# Mutating a helical minibinder against AMP nucleosidase

A tyrosine on a helix of AMP nucleosidase lies between the two helices of a 69-residue minibinder and touches both. Everything said here about binding, structures and outcomes alike, comes from computed predictions rather than measurements.

Target sequence: MTEPESTAPVIAVFASDKGPGDPERASIMSQTGTYFAKRGARIVCLAENGIIPVPLITAARAAGGHVQIIADTSIVLPPALSGVTMDVLSMREERLERLAQLAQAYVALPGSLASASALFGTWAAARLQGRTPPVVMLNRHKAYEVIRGYAADVLSPGLVGYDRAVQFADTIEDLWARLSRLISETR

Starting binder: RKKIKKAIKYILRRYMVRKKRLRKYFKKKKEDDDDEDDDEIEEAYEEALAALKELLIFFIEPAKEKMKQ

Backbone model:
């Protein structure tokens, strides 16, 4: 028996150690990596400006999951990450387009609002390719409240059919529940 | 089509409101903090503004493209 319907979803996880954010950023990355990998998800992530979301990658791989890195030219993988698939693309537009090609859903973890910017840029690229993947943001300790407020403004009147386009979860469990439901609904 | 134009105008107006609130919030934080945290506050502001702008683009670009053709 083949597993075509159990073919692992590819999830783009946007996470960064830079900027203001949750003091537990690394732990959240590790928990997410483990949680998603154990549920059969494949992860694709950005590595830019010398910064690699190492806790996410190592935890996912330790749990038996597949990770692919989309990187700029500044990235040098530490030896612990040797063998991880890494695509190097010098232009940010190219990196976001590649993520959009690969991922069926997008997740932003607390850490930096730059992660949200990269997520929405990737989402815009996917739309240009004719797709609207689901987006769930982990809004722990209101990390993304600025984004949530504006999204609520636009979604509140039901203007352009974005009523479920961006969702917010308070826990990793809720994040996964929303993400997996939304992925199944786009099928 | 008239409905799409009203939606675009509303989305832009709400962006401007949220942007203005964001500027006021970070301006107050800089006034209340007169030490080295000013650089971190400014970086946080720029990140928040960039994220808000990317979300604006996502909401508005499909509608704008439809109105052109």
């Amino acid at each position: 028996m083949t597993e075509p319907e159990s073919t692992a979803p590819v999830i783009a996880v946007f996470a960064s150690d830079k900027g203001p954010g949750d003091p537990e950023r690394a732990s959240i990355m590790s928990q997410t990596g483990t949680y998603f990998a154990k549920r059969g998800a494949r992860i694709v992530c950005l590595a830019e400006n010398g910064i690699i979301p190492v806790p996410l990658i190592t935890a996912a791989r330790a749990a038996g999951g597949h990770v692919q890195i989309i990187a700029d030219t500044s990235i040098v993988l530490p030896p612990a990450l040797s063998g991880v698939t890494m695509d190097v693309l010098s232009m940010r537009e190219e990196r976001l387009e590649r993520l959009a090609q690969l991922a069926q859903a997008y997740v932003a973890l607390p850490g930096s609002l730059a992660s949200a910017s990269a997520l929405f840029g990737t989402w815009a690229a996917a739309r240009l390719q004719g797709r609207t993947p689901p987006v769930v943001m982990l809004n722990r300790h209101k990390a993304y409240e600025v984004i949530r407020g504006y999204a609520a403004d636009v979604l509140s009147p039901g203007l352009v059919g974005y009523d479920r386009a961006v969702q917010f979860a308070d826990t990793i469990e809720d994040l996964w529940a929303r993400l997996s439901r939304l992925i199944s609904e786009t099928r | 089509r008239k409905k799409i134009k009203k939606a675009i105008k509303y989305i832009l107006r709400r962006y401007m409101v949220r942007k203005k609130r964001l500027r006021k919030y970070f301006k107050k934080k800089k006034e209340d903090d007169d030490d080295e945290d000013d650089d971190e506050i400014e970086e946080a502001y720029e990140e928040a503004l960039a994220a808000l702008k990317e979300l604006l683009i996502f909401f508005i670009e499909p509608a704008k493209e439809k109105m052109k053709q």

That tyrosine is the target's Tyr150. The binder's first helix runs past it and Asp153, while the second covers Phe120 and Trp123. Mutated residues always belong to the binder, and three-digit positions to the target. Each variant is made from and compared with the baseline, the best design so far.

## 1. p.Arg18Tyr, p.Ala44Glu

Arg18, in the first helix, touches Tyr150, hydrogen-bonds to the Gly149 backbone and forms a salt bridge with Asp153. Ala44, in the second, has no steady partner. The variant is predicted to show rough parity in affinity with the baseline, which stays. Tyr18 keeps the backbone bond, hydrogen-bonds to Asp153 and reaches Val146, perhaps offsetting the lost charge. Glu44 meets the target's Pro20.

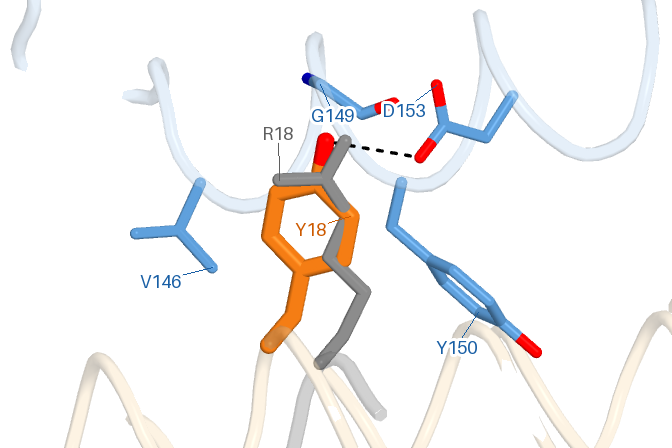
p.Arg18Tyr beside Val146, Gly149, Tyr150 and Asp153, with the old side chain gray, the new one orange and target residues blue. Each close-up shows one of several predicted models, with close polar atoms joined by dashes; the discussion ignores those that don't recur across predictions.

## 2. p.Arg14Pro, p.Phe59Gly

Arg14, in the first helix, lies against Tyr150 and pairs with Asp153. Phe59, in the second, contacts Tyr150, Ala151, Val154 and Tyr162. Together the mutations make the predicted interaction far weaker. No reliable binding mode emerges. Proline and glycine both destabilize helices, and here they also remove a salt bridge and a buried ring, so either could be responsible.

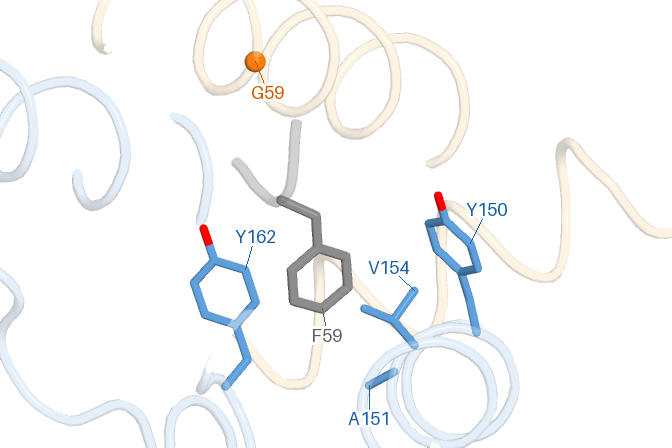
p.Phe59Gly, overlaid on the baseline pose, with Tyr150, Ala151, Val154 and Tyr162.

## 3. p.Arg14Lys, p.Tyr15Trp, p.Phe58Ile

Arg14 pairs with Asp153, neighboring Tyr15 leans on Tyr150, and Phe58, in the second helix, touches Trp123, Arg127 and Tyr162. Per the model, binding moves sharply downward. The binder's placement becomes uncertain. Lysine keeps the charge but lacks arginine's flat hydrogen-bonding group, and tryptophan may crowd Tyr150, though no mutation is isolated.

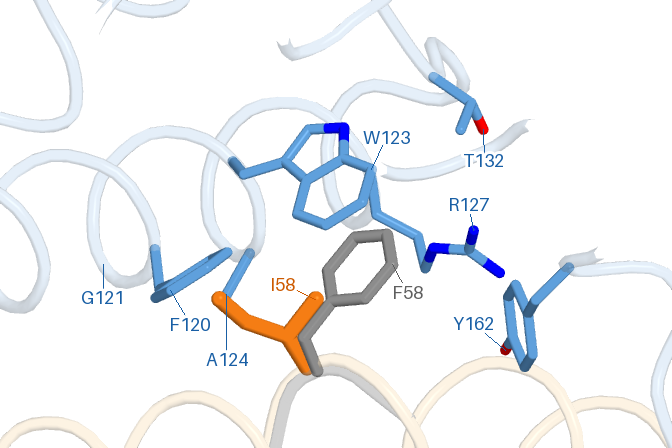
p.Phe58Ile, overlaid on the baseline pose, near Phe120, Trp123, Arg127 and Tyr162.

## 4. p.Ala51Ile, p.Leu55His, p.Phe58Glu

Along the second helix, Ala51 grazes Ala116, Phe120 and Ile147, Leu55 sits among Phe120, Tyr150 and Ala151, and Phe58 meets Trp123. In summary, this is a large predicted setback. No convincing complex forms. The likely cost is polar groups on a hydrophobic surface, plus bulk where there is little room.

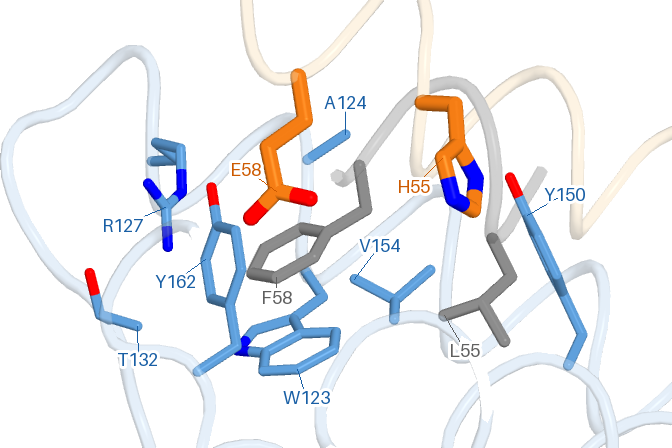
p.Leu55His and p.Phe58Glu, overlaid on the baseline pose, near Trp123, Arg127, Tyr150 and Tyr162.

## 5. p.Arg14Asp, p.Ala48Val

Arg14 pairs with Asp153, while Ala48, in the second helix, just brushes Leu113. This binder is predicted to underperform the baseline badly. Its position on the target is unresolved. Aspartate would probably repel Asp153, and branched valine suits a helix less well than alanine.

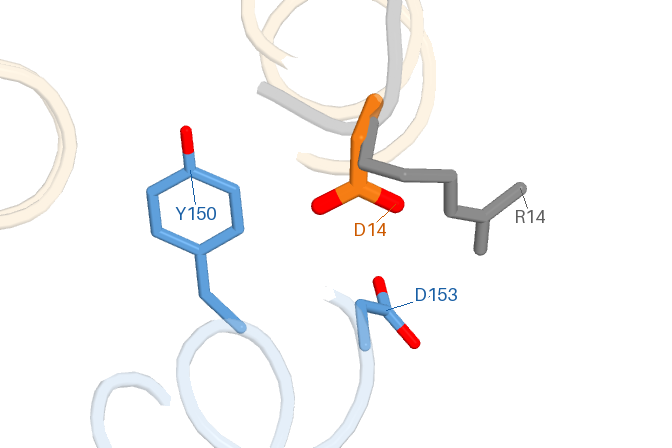
p.Arg14Asp, overlaid on the baseline pose, with Tyr150 and Asp153.

## 6. p.Arg14Gln, p.Ala48Leu

The same positions change, Arg14 at Asp153 and Ala48 near Leu113. A large loss in affinity is expected. Again the binder finds no dependable placement. Glutamine is neutral and leucine favors helices, so repulsion and helix strain cannot explain both variants. The missing salt bridge or crowding at position 48 could.

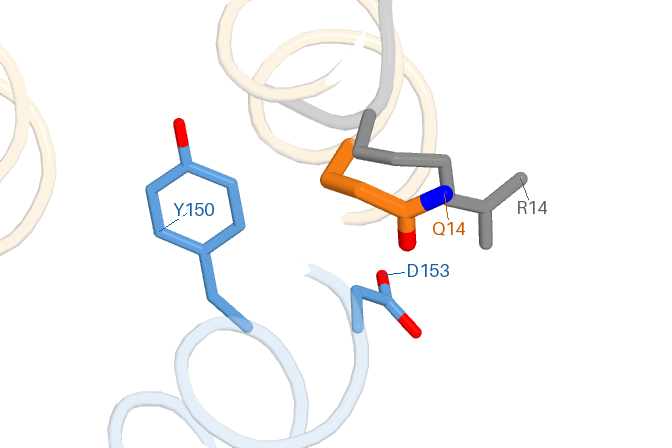
p.Arg14Gln, overlaid on the baseline pose, with Tyr150 and Asp153.

## 7. p.Arg14Tyr, p.Leu55Val, p.Leu56Val

Arg14, Leu55 and Leu56 all touch Tyr150, with Arg14 also bound to Asp153 and Leu55 to Phe120. The mutations make the modelled interaction much weaker. There is no trustworthy pose to inspect. The shorter valines may leave gaps around Tyr150, while tyrosine cannot supply the salt bridge.

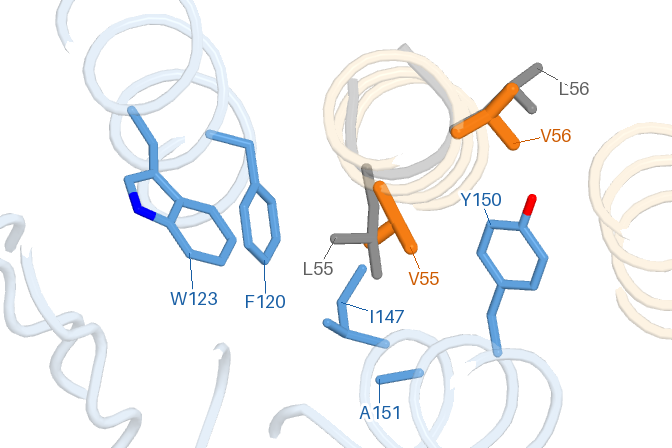
p.Leu55Val and p.Leu56Val, overlaid on the baseline pose, near Phe120, Trp123 and Tyr150.

## 8. p.Glu47His, p.Pro62Phe

In the second helix, Glu47 rests on Leu113 and Pro62 on Arg127. Predicted binding moves sharply upward, and this variant becomes the baseline. His47 contacts Leu113 and Ala114 and hydrogen-bonds to Ser117. Phe62 lies along the loop from Leu159 to Tyr162, and the binder's Glu54 gains a salt bridge with Arg127. Replacing proline probably steadies the helix while adding hydrophobic surface, but the credit belongs to the pair.

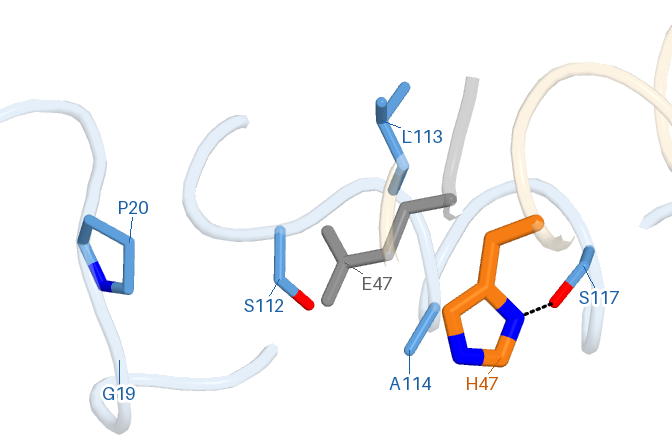
p.Glu47His with the target's Pro20, Leu113, Ala114 and Ser117.

## 9. p.Tyr10Glu, p.Arg18Glu, p.His47Ser

Tyr10, in the first helix, hydrogen-bonds to the Asp153 backbone, Arg18 pairs with its side chain, and His47 touches Leu113, Ala114 and Ser117. The computed result is a major setback. The complex is poorly defined. The new glutamates would put negative charge beside Asp153, a plausible source of repulsion, and serine covers less surface than histidine.

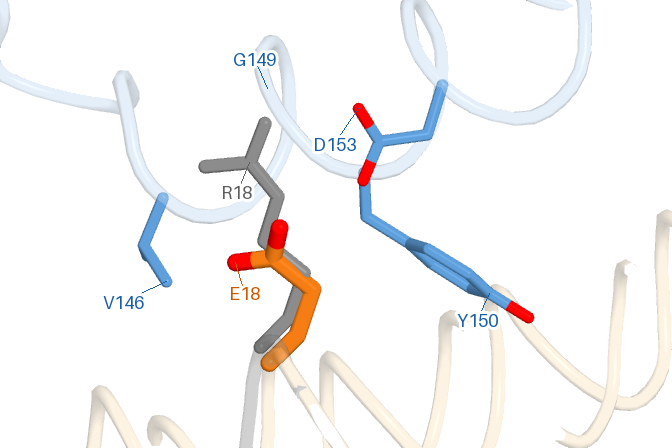
p.Arg18Glu, overlaid on the baseline pose, with Val146, Gly149, Tyr150 and Asp153.

## 10. p.Tyr15Phe, p.Arg18Ile, p.Ala51Leu

Tyr15 leans on Tyr150, Arg18 bonds to Gly149 and Asp153, and Ala51 now nestles against Ala116, Phe120 and Ile147. The variant is predicted to fall far short of the baseline. Phe15 and Ile18 both touch Tyr150, but the polar bonds at position 18 vanish. Leu51 contacts Leu113 and Ile147, and His47 loses its packing with Ala114 and Ser117, suggesting that leucine props the helix away.

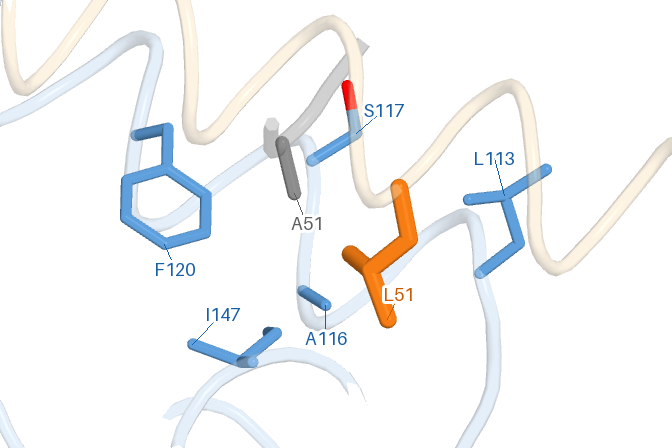
p.Ala51Leu among Leu113, Ala116, Ser117, Phe120 and Ile147.

## 11. p.Arg14Tyr, p.His47Gln, p.Leu55Glu

Arg14 pairs with Asp153, His47 bonds to Ser117, and Leu55 lies among Phe120, Trp123 and Tyr150. The model gives a steep loss in affinity. No credible arrangement appears. Burying a carboxylate among aromatic rings is probably costly, and the Arg14 salt bridge is again absent.

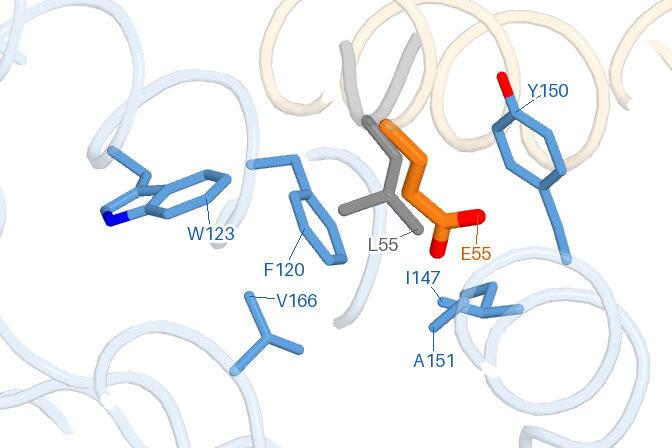
p.Leu55Glu, overlaid on the baseline pose, near Phe120, Trp123, Ile147 and Tyr150.

## 12. p.Tyr15Ala, p.Ala51Ser

Tyr15 covers Tyr150, and Ala51 faces Ala116, Phe120 and Ile147. These mutations make the predicted interaction far weaker. The binder does not settle reliably. Alanine would remove a ring from beside Tyr150, and serine, although small, brings a hydroxyl into a nonpolar niche.

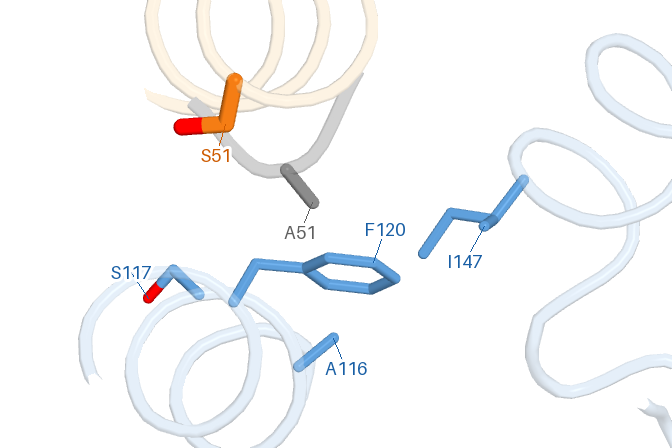
p.Ala51Ser, overlaid on the baseline pose, with Ala116, Ser117, Phe120 and Ile147.

## 13. p.Leu52Pro, p.Glu54Ser, p.Phe62Tyr

In the second helix, Leu52 touches Val146 and Tyr150, Glu54 meets Phe120 and Arg127, and Phe62 follows the loop from Leu159 to Tyr162. Per the model, binding drops a long way. The docking is uncertain. A mid-helix proline is the likeliest cause, so little can be inferred about the other mutations.

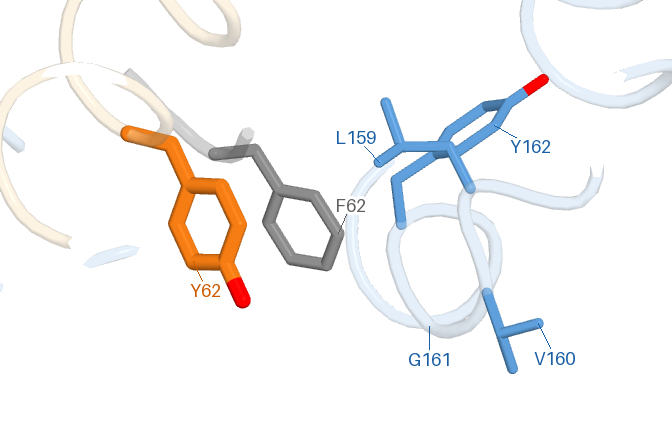
p.Phe62Tyr, overlaid on the baseline pose, with Leu159, Val160, Gly161 and Tyr162.

## 14. p.Ala48Gly, p.Ala51Val

Ala48 sits against Leu113, and Ala51 against Ala116, Phe120 and Ile147. The prediction amounts to a large setback. No pose can be trusted. Glycine may loosen the helix, and valine may overfill a space suited to a methyl group.

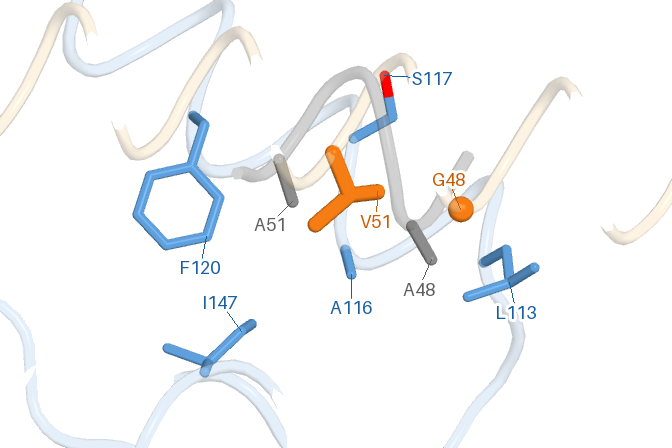
p.Ala51Val and p.Ala48Gly with Leu113, Ala116, Ser117, Phe120 and Ile147.

## 15. p.Arg18Asn, p.Phe26Leu

In the first helix, Arg18 engages Gly149, Tyr150 and Asp153, while Phe26 only skims Leu113. This binder is expected to underperform the baseline by a wide margin. Its binding mode is unclear. Asparagine may be too short for the bonds that arginine and tyrosine make, and losing Phe26 could disturb the binder's own fold.

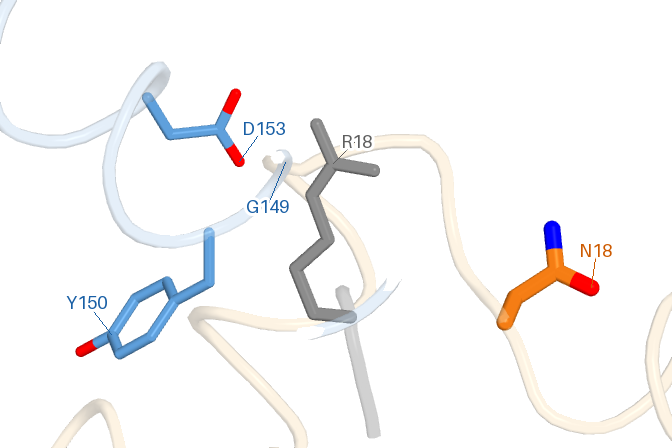
p.Arg18Asn, overlaid on the baseline pose, with Gly149, Tyr150 and Asp153.

## 16. p.Tyr15Phe, p.Glu54Ile

Tyr15 touches Tyr150, and Glu54 touches Phe120 while pairing with Arg127. The variant shows a large loss in predicted affinity. Phe15 and Ile54 keep the ring contacts, but the salt bridge goes and the binder shifts, loosening His47 and Ala48 from the stretch between Leu113 and Ser117. Both mutations remove polar groups, and the contacts do not show which matters.

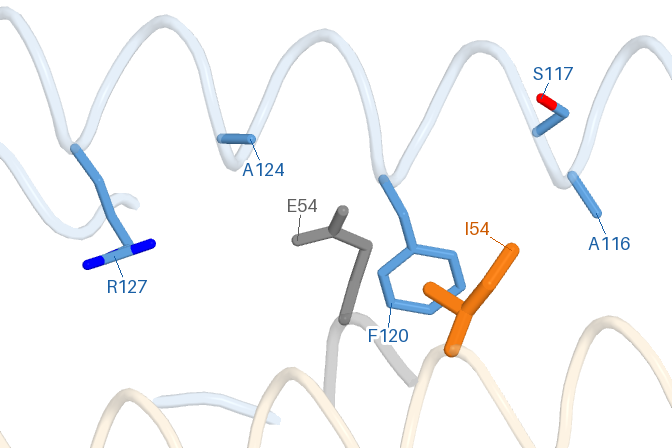
p.Glu54Ile near Ser117, Phe120, Ala124 and Arg127.

## 17. p.Glu36Met, p.Glu54Gln, p.Phe58Ile

Glu36, in the binder's loop, has no lasting contact. Glu54 meets Phe120 and Arg127, and Phe58 touches Trp123, Arg127 and Ala165. The mutations make the predicted interaction stronger, and all are carried into a new baseline. Met36 reaches the target's Pro20, Gln54 contacts Phe120 and Ala124, and Ile58 stays on Trp123. Phe62 gains Trp123 and Arg127, perhaps using space the smaller isoleucine frees. The salt bridge at position 54 thus appears dispensable, and p.Phe58Ile alone is unlikely to explain variant 3.

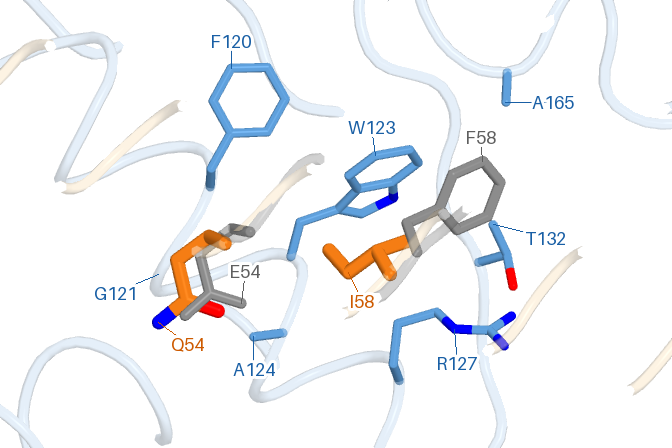
p.Phe58Ile and p.Glu54Gln near Phe120, Trp123, Ala124 and Arg127.

## 18. p.Tyr15His, p.Ala44Glu

Tyr15 leans on Tyr150, and Ala44 lightly brushes Leu113. Modelled binding moves upward, and this variant becomes the baseline. His15 keeps the ring contact and hydrogen-bonds to Tyr150. Glu44 touches the target's Pro20 and hydrogen-bonds to Ser112 and the Leu113 backbone, although His47 loses its bond to Ser117. The new polar anchors plausibly explain the gain. Glu44 made no such bonds in variant 1, so its value may depend on its surroundings.

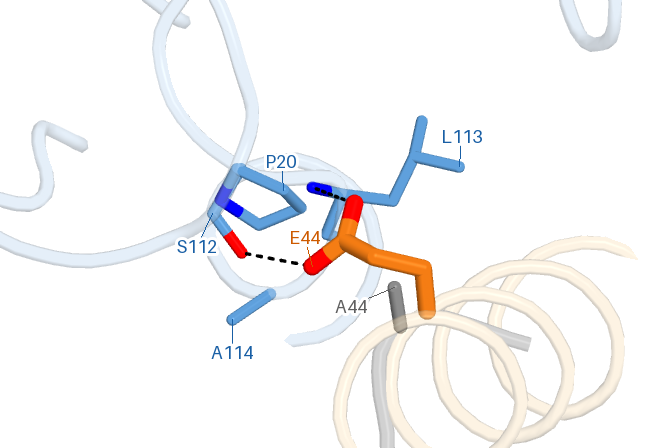
p.Ala44Glu with the target's Pro20, Ser112, Leu113 and Ala114.

## What the target wants

The best design combines the mutations of variants 8, 17 and 18. It has a confidently modelled interface and is predicted to bind far better than the starting binder.

Final binder: RKKIKKAIKYILRRHMVRKKRLRKYFKKKKEDDDDMDDDEIEEEYEHALAALKQLLIIFIEFAKEKMKQ

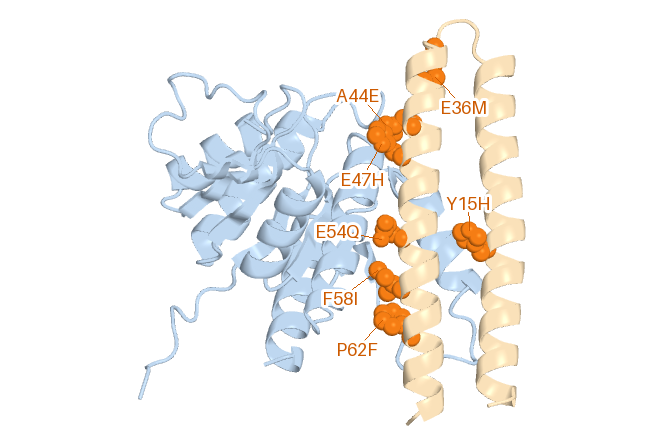
The final complex, with the target pale blue, the binder pale orange and side chains that differ from the start as orange spheres.

Since mutations always came in groups, preferences at single positions are inferences. On the first helix, the predictions favor arginine at 14 for Asp153, a ring with a polar group at 15 for Tyr150, and a long hydrogen-bonding side chain, arginine or tyrosine, at 18.

On the second helix, they favor alanines at 48 and 51, where the target comes close, and hydrophobic Leu52, Leu55, Ile58, Phe59 and Phe62 across Phe120, Trp123, Tyr150 and Tyr162. Glu44, His47 and Gln54 suit the rim, with Met36 reaching the target's Pro20 from the loop.

They disfavor acidic residues near Asp153, polar or shorter side chains at 55, extra bulk at 48 or 51, and proline or glycine within the contacting helices.